The target is a MarR-family DNA-binding transcriptional regulator from Pseudomonadota: MAPVRMKDQLAYLIASLNRQLENDLEERLRPGGVPIEQFRILEVLDASEPAPMGEIASQSLIEPPTLTKIVDKMVSEGLVYRAPDPNDRRRVLIVTAPAGKALFKRLRGVSTAQEQRIVELLESERAAELRNLLRELLQ

The starting binder is a 116-residue nanobody (VHH): EVQLVESGGGLVQAGGSLRLFCAASGFTNSSDLSAWLRQAPGKRREWVALIMSNGETDYADSVKDRFTISRDNAKNTVSLQMNSLKPEDTAIYFCARLIGSNYALWGQGTQVTVSS

Computed backbone of the complex, before any changes:
Amino acid sequence: MAPVRMKDQLAYLIASLNRQLENDLEERLRPGGVPIEQFRILEVLDASEPAPMGEIASQSLIEPPTLTKIVDKMVSEGLVYRAPDPNDRRRVLIVTAPAGKALFKRLRGVSTAQEQRIVELLESERAAELRNLLRELLQ
Amino acid sequence: EVQLVESGGGLVQAGGSLRLFCAASGFTNSSDLSAWLRQAPGKRREWVALIMSNGETDYADSVKDRFTISRDNAKNTVSLQMNSLKPEDTAIYFCARLIGSNYALWGQGTQVTVSS
Repeated sequence: MAPVRMKDQLAYLIASLNRQLENDLEERLRPGGVPIEQFRILEVLDASEPAPMGEIASQSLIEPPTLTKIVDKMVSEGLVYRAPDPNDRRRVLIVTAPAGKALFKRLRGVSTAQEQRIVELLESERAAELRNLLRELLQ
Repeated sequence: EVQLVESGGGLVQAGGSLRLFCAASGFTNSSDLSAWLRQAPGKRREWVALIMSNGETDYADSVKDRFTISRDNAKNTVSLQMNSLKPEDTAIYFCARLIGSNYALWGQGTQVTVSS
């Protein structure tokens, strides 16, 4: 198989696209003053709260040491809090505080609007095909 | 070492009131959060009430407006005032206290029984 130029490799294209999408999301979150990592954590919690740190790390794709710092900041800002796990005395769960729920409610449309723009650019059938191909690669 | 001890449980008729206390023995107690949880027979343990270091509180929907969590920093105690008790409130009640970001202390539990 002939070598593919670095910038034409699928891995490079996917990484480049991810960077562009994250930059777009950061720009749209900037007027609200919310870092993209805090937005990601609120998204994960909206889907599955309360959650332990390990589950948040895996779903948010944030490295655990970085996640701890971000959660500490969110706690100090009153967006989330830590609580004892009713079902495992050794665990601590992260729960969204009322202020965090209110913040996410104002911002939840940012990621869905980005998804809609991608689908509009590619058209529905191609977007669905791309989604299926990406899922196949992630298996 | 720090230990948590619950007290104030007992038998009460429906519509009645009880006050639970959770005392910590040992030092320091700027905990990030204190909580009351309960476990009814055959059921999973659930949060009942939370009080955070800044004084903010949160309650399970089933006890909202009937239960009040409070803290006395001078006595290093957390209490749960339970009013308008129902038979469904029958459970073992546990206090828990979060120490730092990674660790919770738990009491042994106190039985509350509400008869019809």

Residues are numbered sequentially along each chain, not by an antibody scheme. All structures and effects described here are computed predictions, and real binding may differ.

The site centres on a target strand running from Val80 to Pro84, together with the loop after it (Asp85, Pro86, Arg89) and Val92 on another strand. At the start, the binder's Leu33, Leu50 and Met52 gather around the target's Tyr81, to which binder Asp58 makes a hydrogen bond. Binder Leu98 and Ser101 lie against target Arg82. The target's Pro84 meets binder Leu33, Ala96, Ala104 and Trp106, while framework residues Leu37, Arg45 and Trp47 cover target Pro86.

Each mutant is made from the best design so far, called the incumbent, and compared with it.

## Mutant 1: A104T

When introduced into this binder, A104T has essentially no effect on predicted binding. Ala104, in CDR3, rests against the target's Pro84, and threonine does the same without reaching another partner. Hydrogen bonds appear from binder Arg44 to target Asn87 and from binder Trp106 to the backbone of target Arg89, but bring no clear benefit. The position seems to have room for a slightly larger side chain. The starting design remains the incumbent.

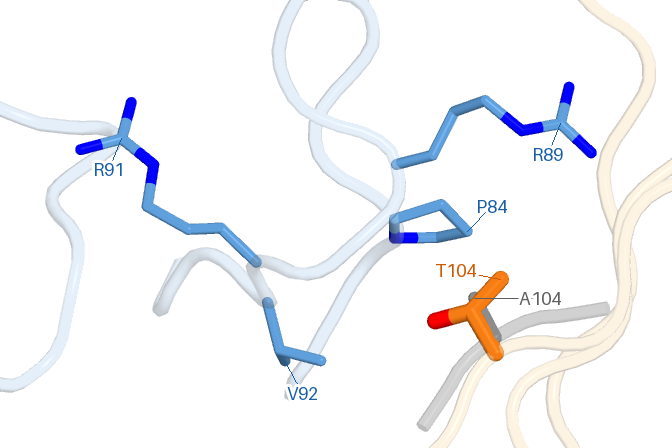
A104T near target Pro84, Arg89, Arg91 and Val92, with the old side chain in gray, the new one in orange and target residues in blue. Here and below, any dashes link polar atoms that lie close in one sampled model; a bond that most other predictions lack is treated as absent in the text.

## Mutant 2: L98Y/S101W/A104V

Owing to L98Y/S101W/A104V, the modelled complex weakens drastically. In the incumbent, these CDR3 residues cover the target's Arg82, Val92 and Pro84. The mutant cannot be placed reliably on the target, so there are no new contacts to read. Two large aromatic side chains may crowd the space beside Arg82, but the loss cannot be assigned to any one change. All three are dropped.

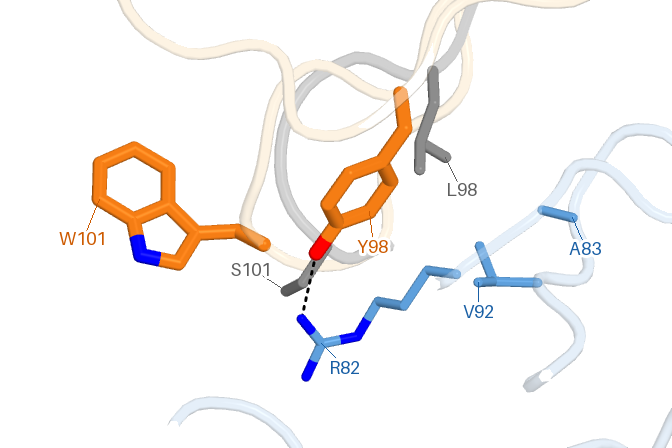
L98Y and S101W with target Arg82, Ala83 and Val92.

## Mutant 3: L33E/L50R/L98H

Given L33E/L50R/L98H, the model would expect greatly diminished binding. Leu33 in CDR1 and Leu50 in CDR2 both contact the target's Tyr81, Leu33 also reaches Pro84, and Leu98 lies on Arg82 and Val92. With all three leucines turned polar or charged, no dependable binding arrangement emerges. Removing so much nonpolar surface at once is a plausible cause, although the individual changes may not be equally costly. The incumbent stays.

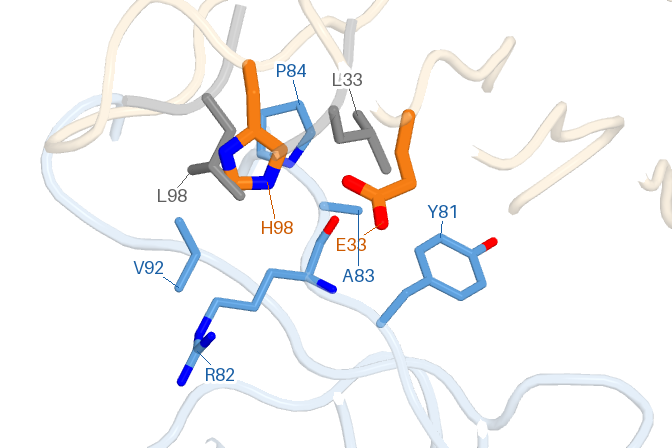
L98H and L33E with target Tyr81, Arg82, Ala83, Pro84 and Val92.

## Mutant 4: N102D/Y103F

Predicted affinity after N102D/Y103F stands about level with that of the incumbent. Both CDR3 positions are at the fringe of the interface: before and after, residue 102 only grazes the target's Arg90 and Val92, and residue 103 only grazes Val92. The new aspartate forms no salt bridge with Arg90, and the tyrosine hydroxyl is apparently not missed. The hydrogen bond from binder Trp106 to the target's Arg89 backbone appears again, with no evident gain. Neither change is kept.

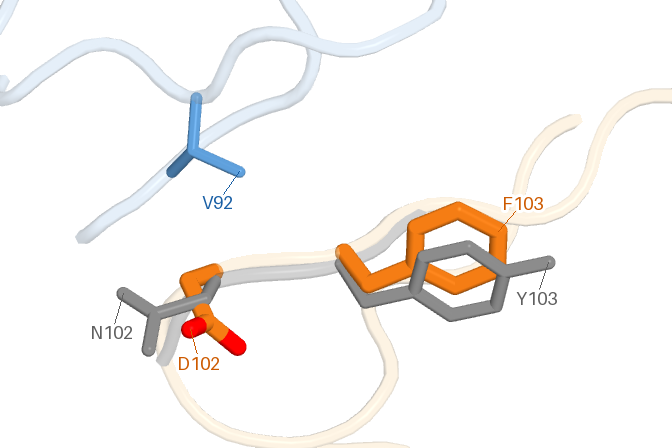
N102D and Y103F beside target Val92.

## Mutant 5: L50F/M52Y/N102M

When introduced into this binder, L50F/M52Y/N102M severely impairs predicted binding. Leu50 and Met52 sit together against the target's Tyr81, while Asn102 is peripheral. The mutant finds no convincing position on the target. Two rigid rings may not fit where the more adaptable leucine and methionine meet Tyr81, though a contribution from N102M cannot be excluded. The starting design is retained.

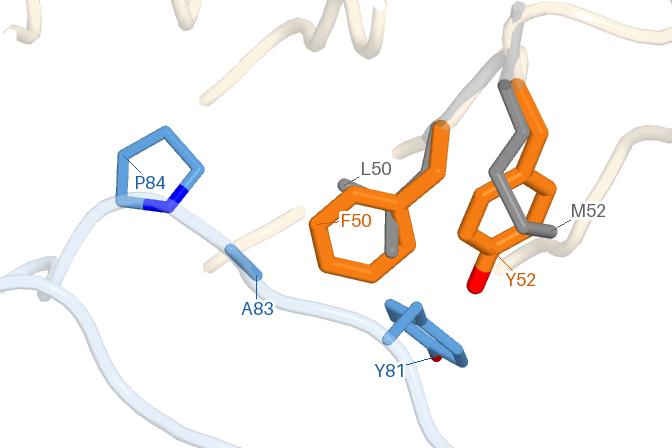
M52Y and L50F, overlaid on the incumbent's pose, with target Tyr81, Ala83 and Pro84.

## Mutant 6: A104F

Owing to A104F, the modelled complex strengthens. Alanine reaches only the target's Pro84, whereas the phenylalanine ring spans Arg82, Ala83, Pro84 and Val92. It likely fills a shallow, largely nonpolar space that alanine and threonine leave open. Proline rings and the hydrocarbon stem of arginine are both good partners for an aromatic face.

The neighbouring binder residues adjust. Leu37 gains contact with target Pro84 and Trp106 bonds to the Arg89 backbone, while Leu98 gives up Val92 and Ser101 no longer rests against Arg82. A104F is carried forward as the new incumbent.

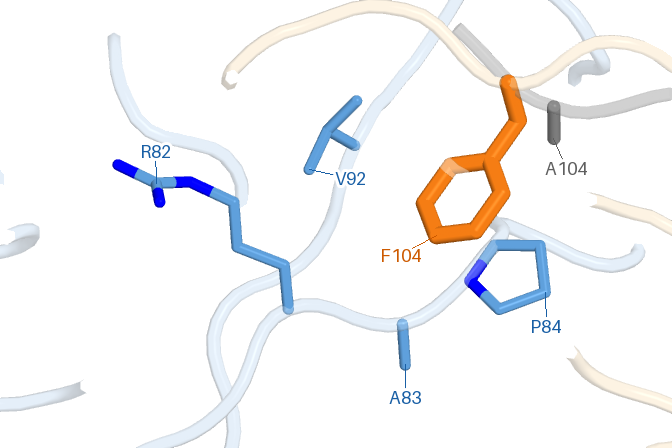
A104F with target Arg82, Ala83, Pro84 and Val92.

## Mutant 7: D58L

Given D58L, the model would expect binding that is practically unaltered. Asp58 in CDR2 hydrogen-bonds to the target's Tyr81. Leucine cannot make that bond, but lies against Tyr81 and extends to the target's Pro98, in a nearby helix. The added nonpolar contact appears to roughly repay the lost polar one. The incumbent keeps Asp58.

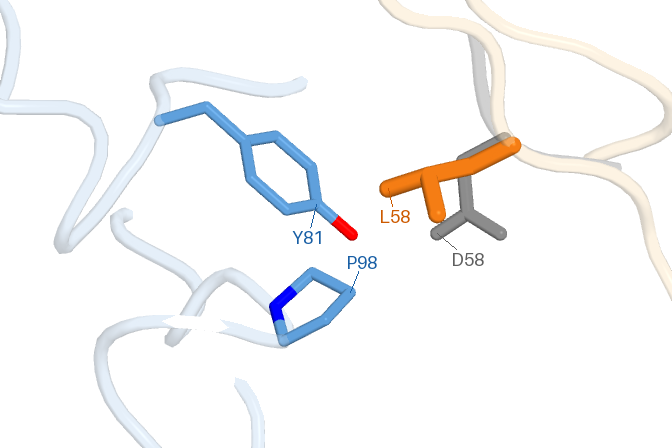
D58L with target Tyr81 and Pro98.

## Mutant 8: L50H/L98I

Predicted affinity after L50H/L98I stands below that of the incumbent. Leu50 by now only brushes the target's Tyr81, Ala83 and Pro84, and histidine sits more firmly against Tyr81. Ile98 contacts target Arg82, as leucine does.

The visible losses are at binder Trp47, which parts from target Pro50 and Ala83 and loses its hydrogen bond to the Pro84 backbone. Binder Ser101 gains a hydrogen bond to target Asp72. This suggests a small shift in how the nanobody sits, which either change could cause. The pair is discarded.

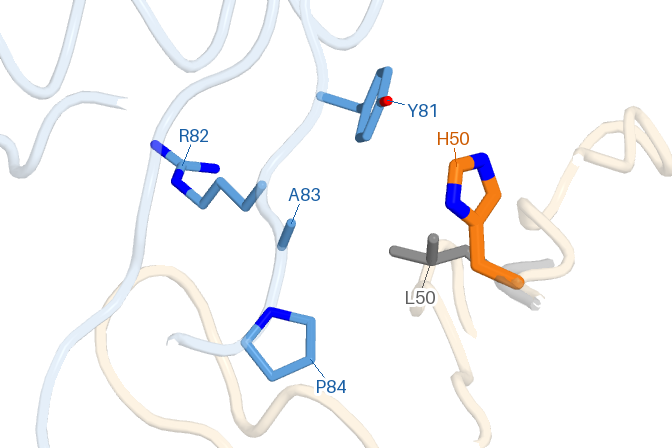
L50H with target Tyr81, Arg82, Ala83 and Pro84.

## Mutant 9: Y103D

When introduced into this binder, Y103D leaves predicted binding much as it is. Tyrosine and aspartate alike make only glancing contact with the target's Val92. Since exchanging a large ring for a small acid matters so little, this CDR3 side chain probably contributes little to the interface. The change is not adopted.

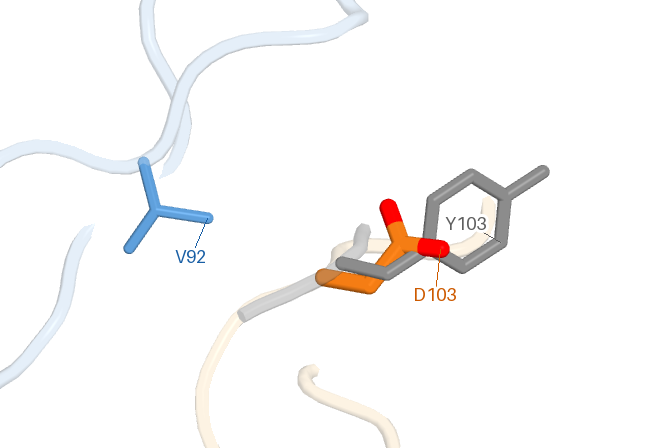
Y103D beside target Val92.

## Mutant 10: L50H/S53A/D58L

Owing to L50H/S53A/D58L, the complex is predicted to strengthen. All three changes are in CDR2. His50 replaces a loose leucine contact with a closer one to the target's Tyr81, and Leu58 trades the hydrogen bond to Tyr81 for nonpolar contact with Tyr81 and Pro98. Residue 53 has no lasting contact with the target as either serine or alanine.

D58L alone is neutral, and L50H loses ground when paired with L98I, so the gain belongs to this combination. One reading is that histidine and leucine together enclose Tyr81 better, though an indirect effect of Ala53 is possible. All three changes join Phe104 in the new incumbent.

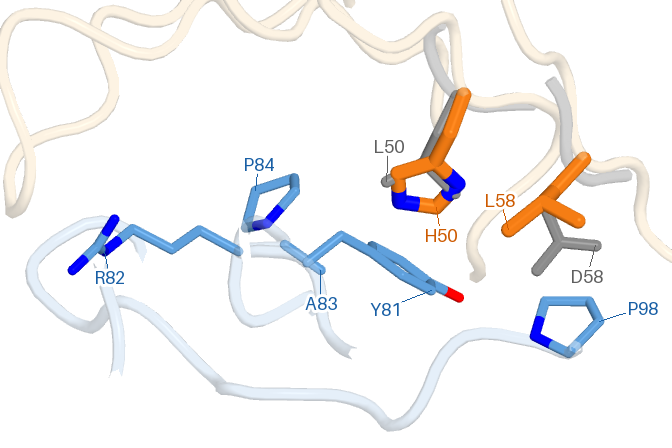
L50H and D58L with target Tyr81, Arg82, Ala83, Pro84 and Pro98.

## Mutant 11: F104P

Given F104P, the model would expect diminished binding. Proline keeps contact with the target's Pro84 and Val92 and adds Arg90, but does not reach Arg82 or Ala83. Binder Leu98 picks up Ala83, while Leu37 loses Pro84 and Ser101 loses a backbone hydrogen bond to Arg82. The small ring probably cannot fill the space that phenylalanine does, and its constrained backbone may also reshape CDR3. Phe104 stays.

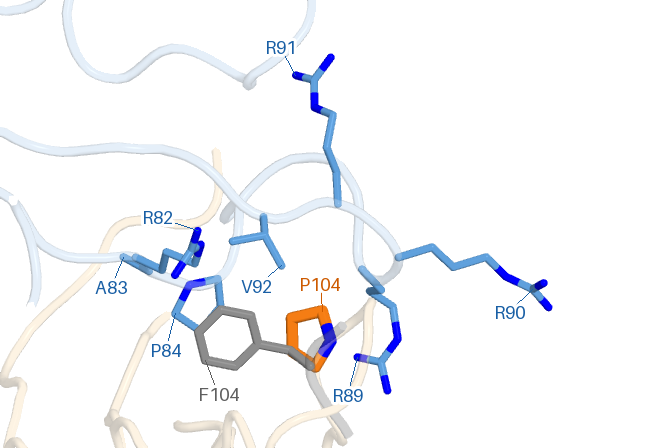
F104P with target Arg82, Ala83, Pro84, Arg89, Arg90, Arg91 and Val92.

## Mutant 12: L98S

Predicted affinity after L98S falls below that of the incumbent. Leu98 lies against the target's Arg82, whereas serine holds no consistent contact with the target. As in mutant 8, binder Ser101 gains a hydrogen bond to target Asp72, and again this does not offset the loss. The single change suggests that position 98 needs enough nonpolar length to reach the arginine. Leu98 is kept.

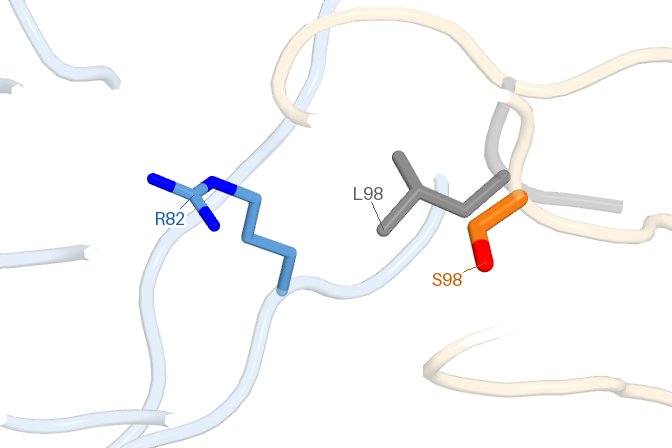
L98S beside target Arg82.

## Mutant 13: M52W

When introduced into this binder, M52W sharply impairs predicted binding. Tryptophan contacts the target's Tyr81 just as methionine does, but three other contacts disappear: binder Leu33 with target Tyr81, Leu58 with Pro98, and Phe104 with Arg82. The bulky indole seems to wedge the surfaces apart, with effects that reach CDR3. Crowding here would also fit mutant 5, which has tyrosine at this position. Met52 remains.

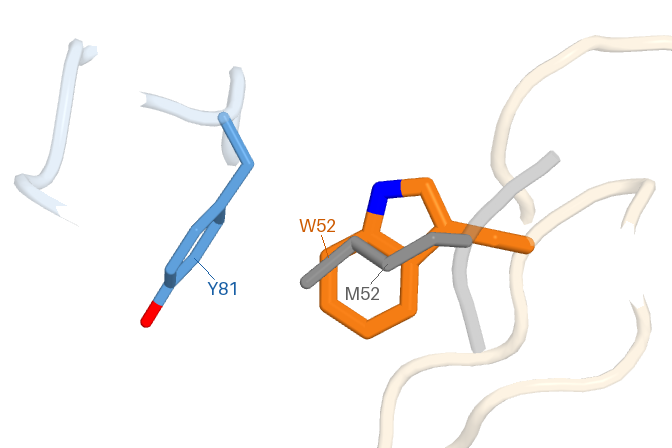
M52W beside target Tyr81.

## Mutant 14: L33D/N102D

Owing to L33D/N102D, the modelled complex becomes stronger. Leu33 rests on the target's Tyr81, while the shorter aspartate only skims Tyr81 and Arg82. Residue 102 stays in marginal contact with target Val92, and binder Met52 gains contact with target Ala97.

These contacts do not readily explain the gain. Added negative charge may suit a surface bearing Arg82, Arg89 and Arg90, although neither aspartate forms a salt bridge. The neutral result for N102D in mutant 4 hints at a role for position 33, but neither change is tested alone. Both enter the new incumbent.

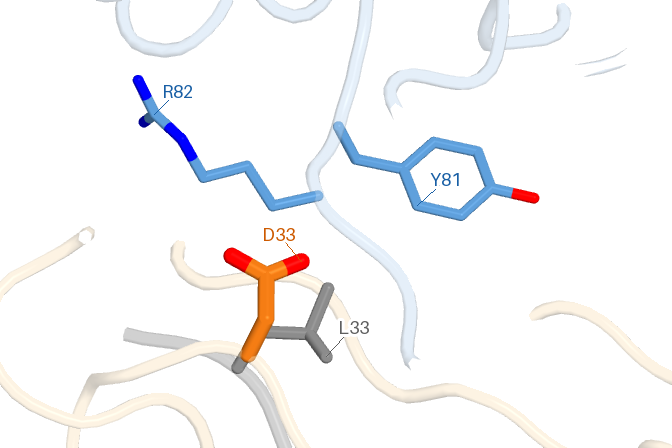
L33D with target Tyr81 and Arg82.

## Mutant 15: H50W/M52I/L98D

Given H50W/M52I/L98D, the model would expect far weaker binding. Trp50 and Ile52 both still meet the target's Tyr81, but lose the contacts that His50 makes with Ala83 and Met52 with Ala97. Asp98 replaces leucine's nonpolar contact with a salt bridge to target Arg82. Binder Asp33 also gains a hydrogen bond to the Arg82 backbone, and Trp47 regains target Pro50 and Ala83.

The new interactions do not rescue the mutant. A poorer fit around Tyr81 and the cost of stripping water from charged groups may both contribute, but the three changes cannot be separated. None is carried forward.

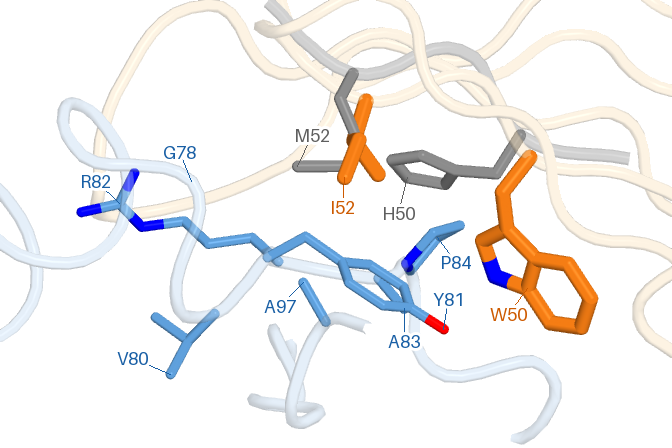
H50W and M52I with target Gly78, Val80, Tyr81, Arg82, Ala83, Pro84 and Ala97.

## Mutant 16: S101A

Predicted affinity after S101A is roughly level with that of the incumbent. Ser101 in CDR3 lies against the target's Arg82 and makes a backbone hydrogen bond to it. Alanine keeps the side-chain contact, but the bond is no longer seen. Neither that bond nor the serine hydroxyl appears to be essential. The incumbent keeps Ser101.

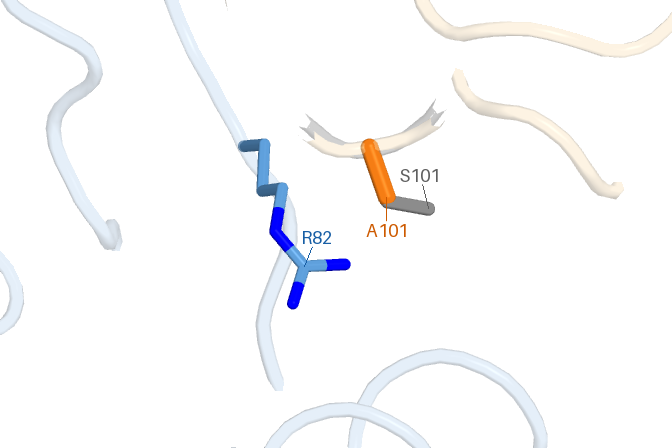
S101A beside target Arg82.

## Final design

The best design overall is mutant 14, which carries L33D/L50H/S53A/D58L/N102D/A104F. Its interface is modelled with confidence, and it is predicted to bind far better than the starting nanobody.

Its sequence is: EVQLVESGGGLVQAGGSLRLFCAASGFTNSSDDSAWLRQAPGKRREWVAHIMANGETLYADSVKDRFTISRDNAKNTVSLQMNSLKPEDTAIYFCARLIGSDYFLWGQGTQVTVSS

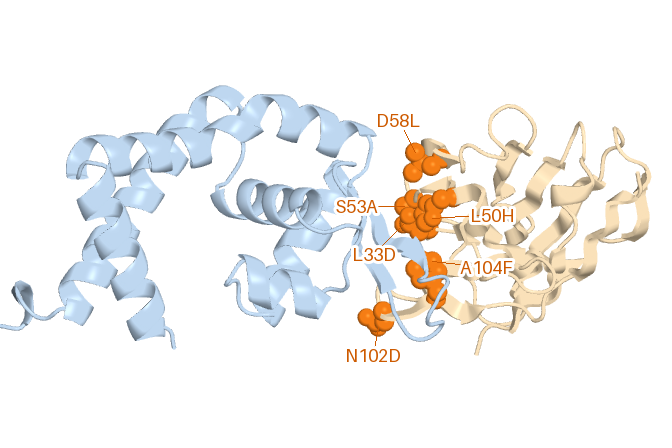
The whole final complex, with the target in pale blue, the binder in pale orange and side chains that differ from the start as orange spheres.

## What the target wants

The predictions favor close, mostly nonpolar coverage of the target strand from Tyr81 to Pro84. The clearest single gain is phenylalanine at binder position 104, spanning target Arg82, Ala83, Pro84 and Val92, where alanine, threonine and proline cover less. Binder Ala35, Leu37, Ala96 and Trp106 complete the surface around Pro84, and Leu37 and Arg45 hold target Pro86.

Around the target's Tyr81, the favored set is a compact histidine at binder position 50, a flexible methionine at 52 and a leucine at 58 that reaches target Pro98. Tryptophan at 52 is strongly disfavored, and every mutant with phenylalanine, tryptophan or arginine at 50 fares badly, though always alongside other changes.

Against the target's Arg82, the predictions favor leucine at binder position 98, with serine or alanine at 101. Serine at 98 weakens predicted binding, and no combination that replaces this leucine does well, even one that gains a salt bridge. Acidic residues are better placed at the margins: aspartates at 33 and 102 help as a pair, and 103 tolerates one. The main things to avoid are extra bulk beside Tyr81 and the loss of nonpolar cover over Arg82.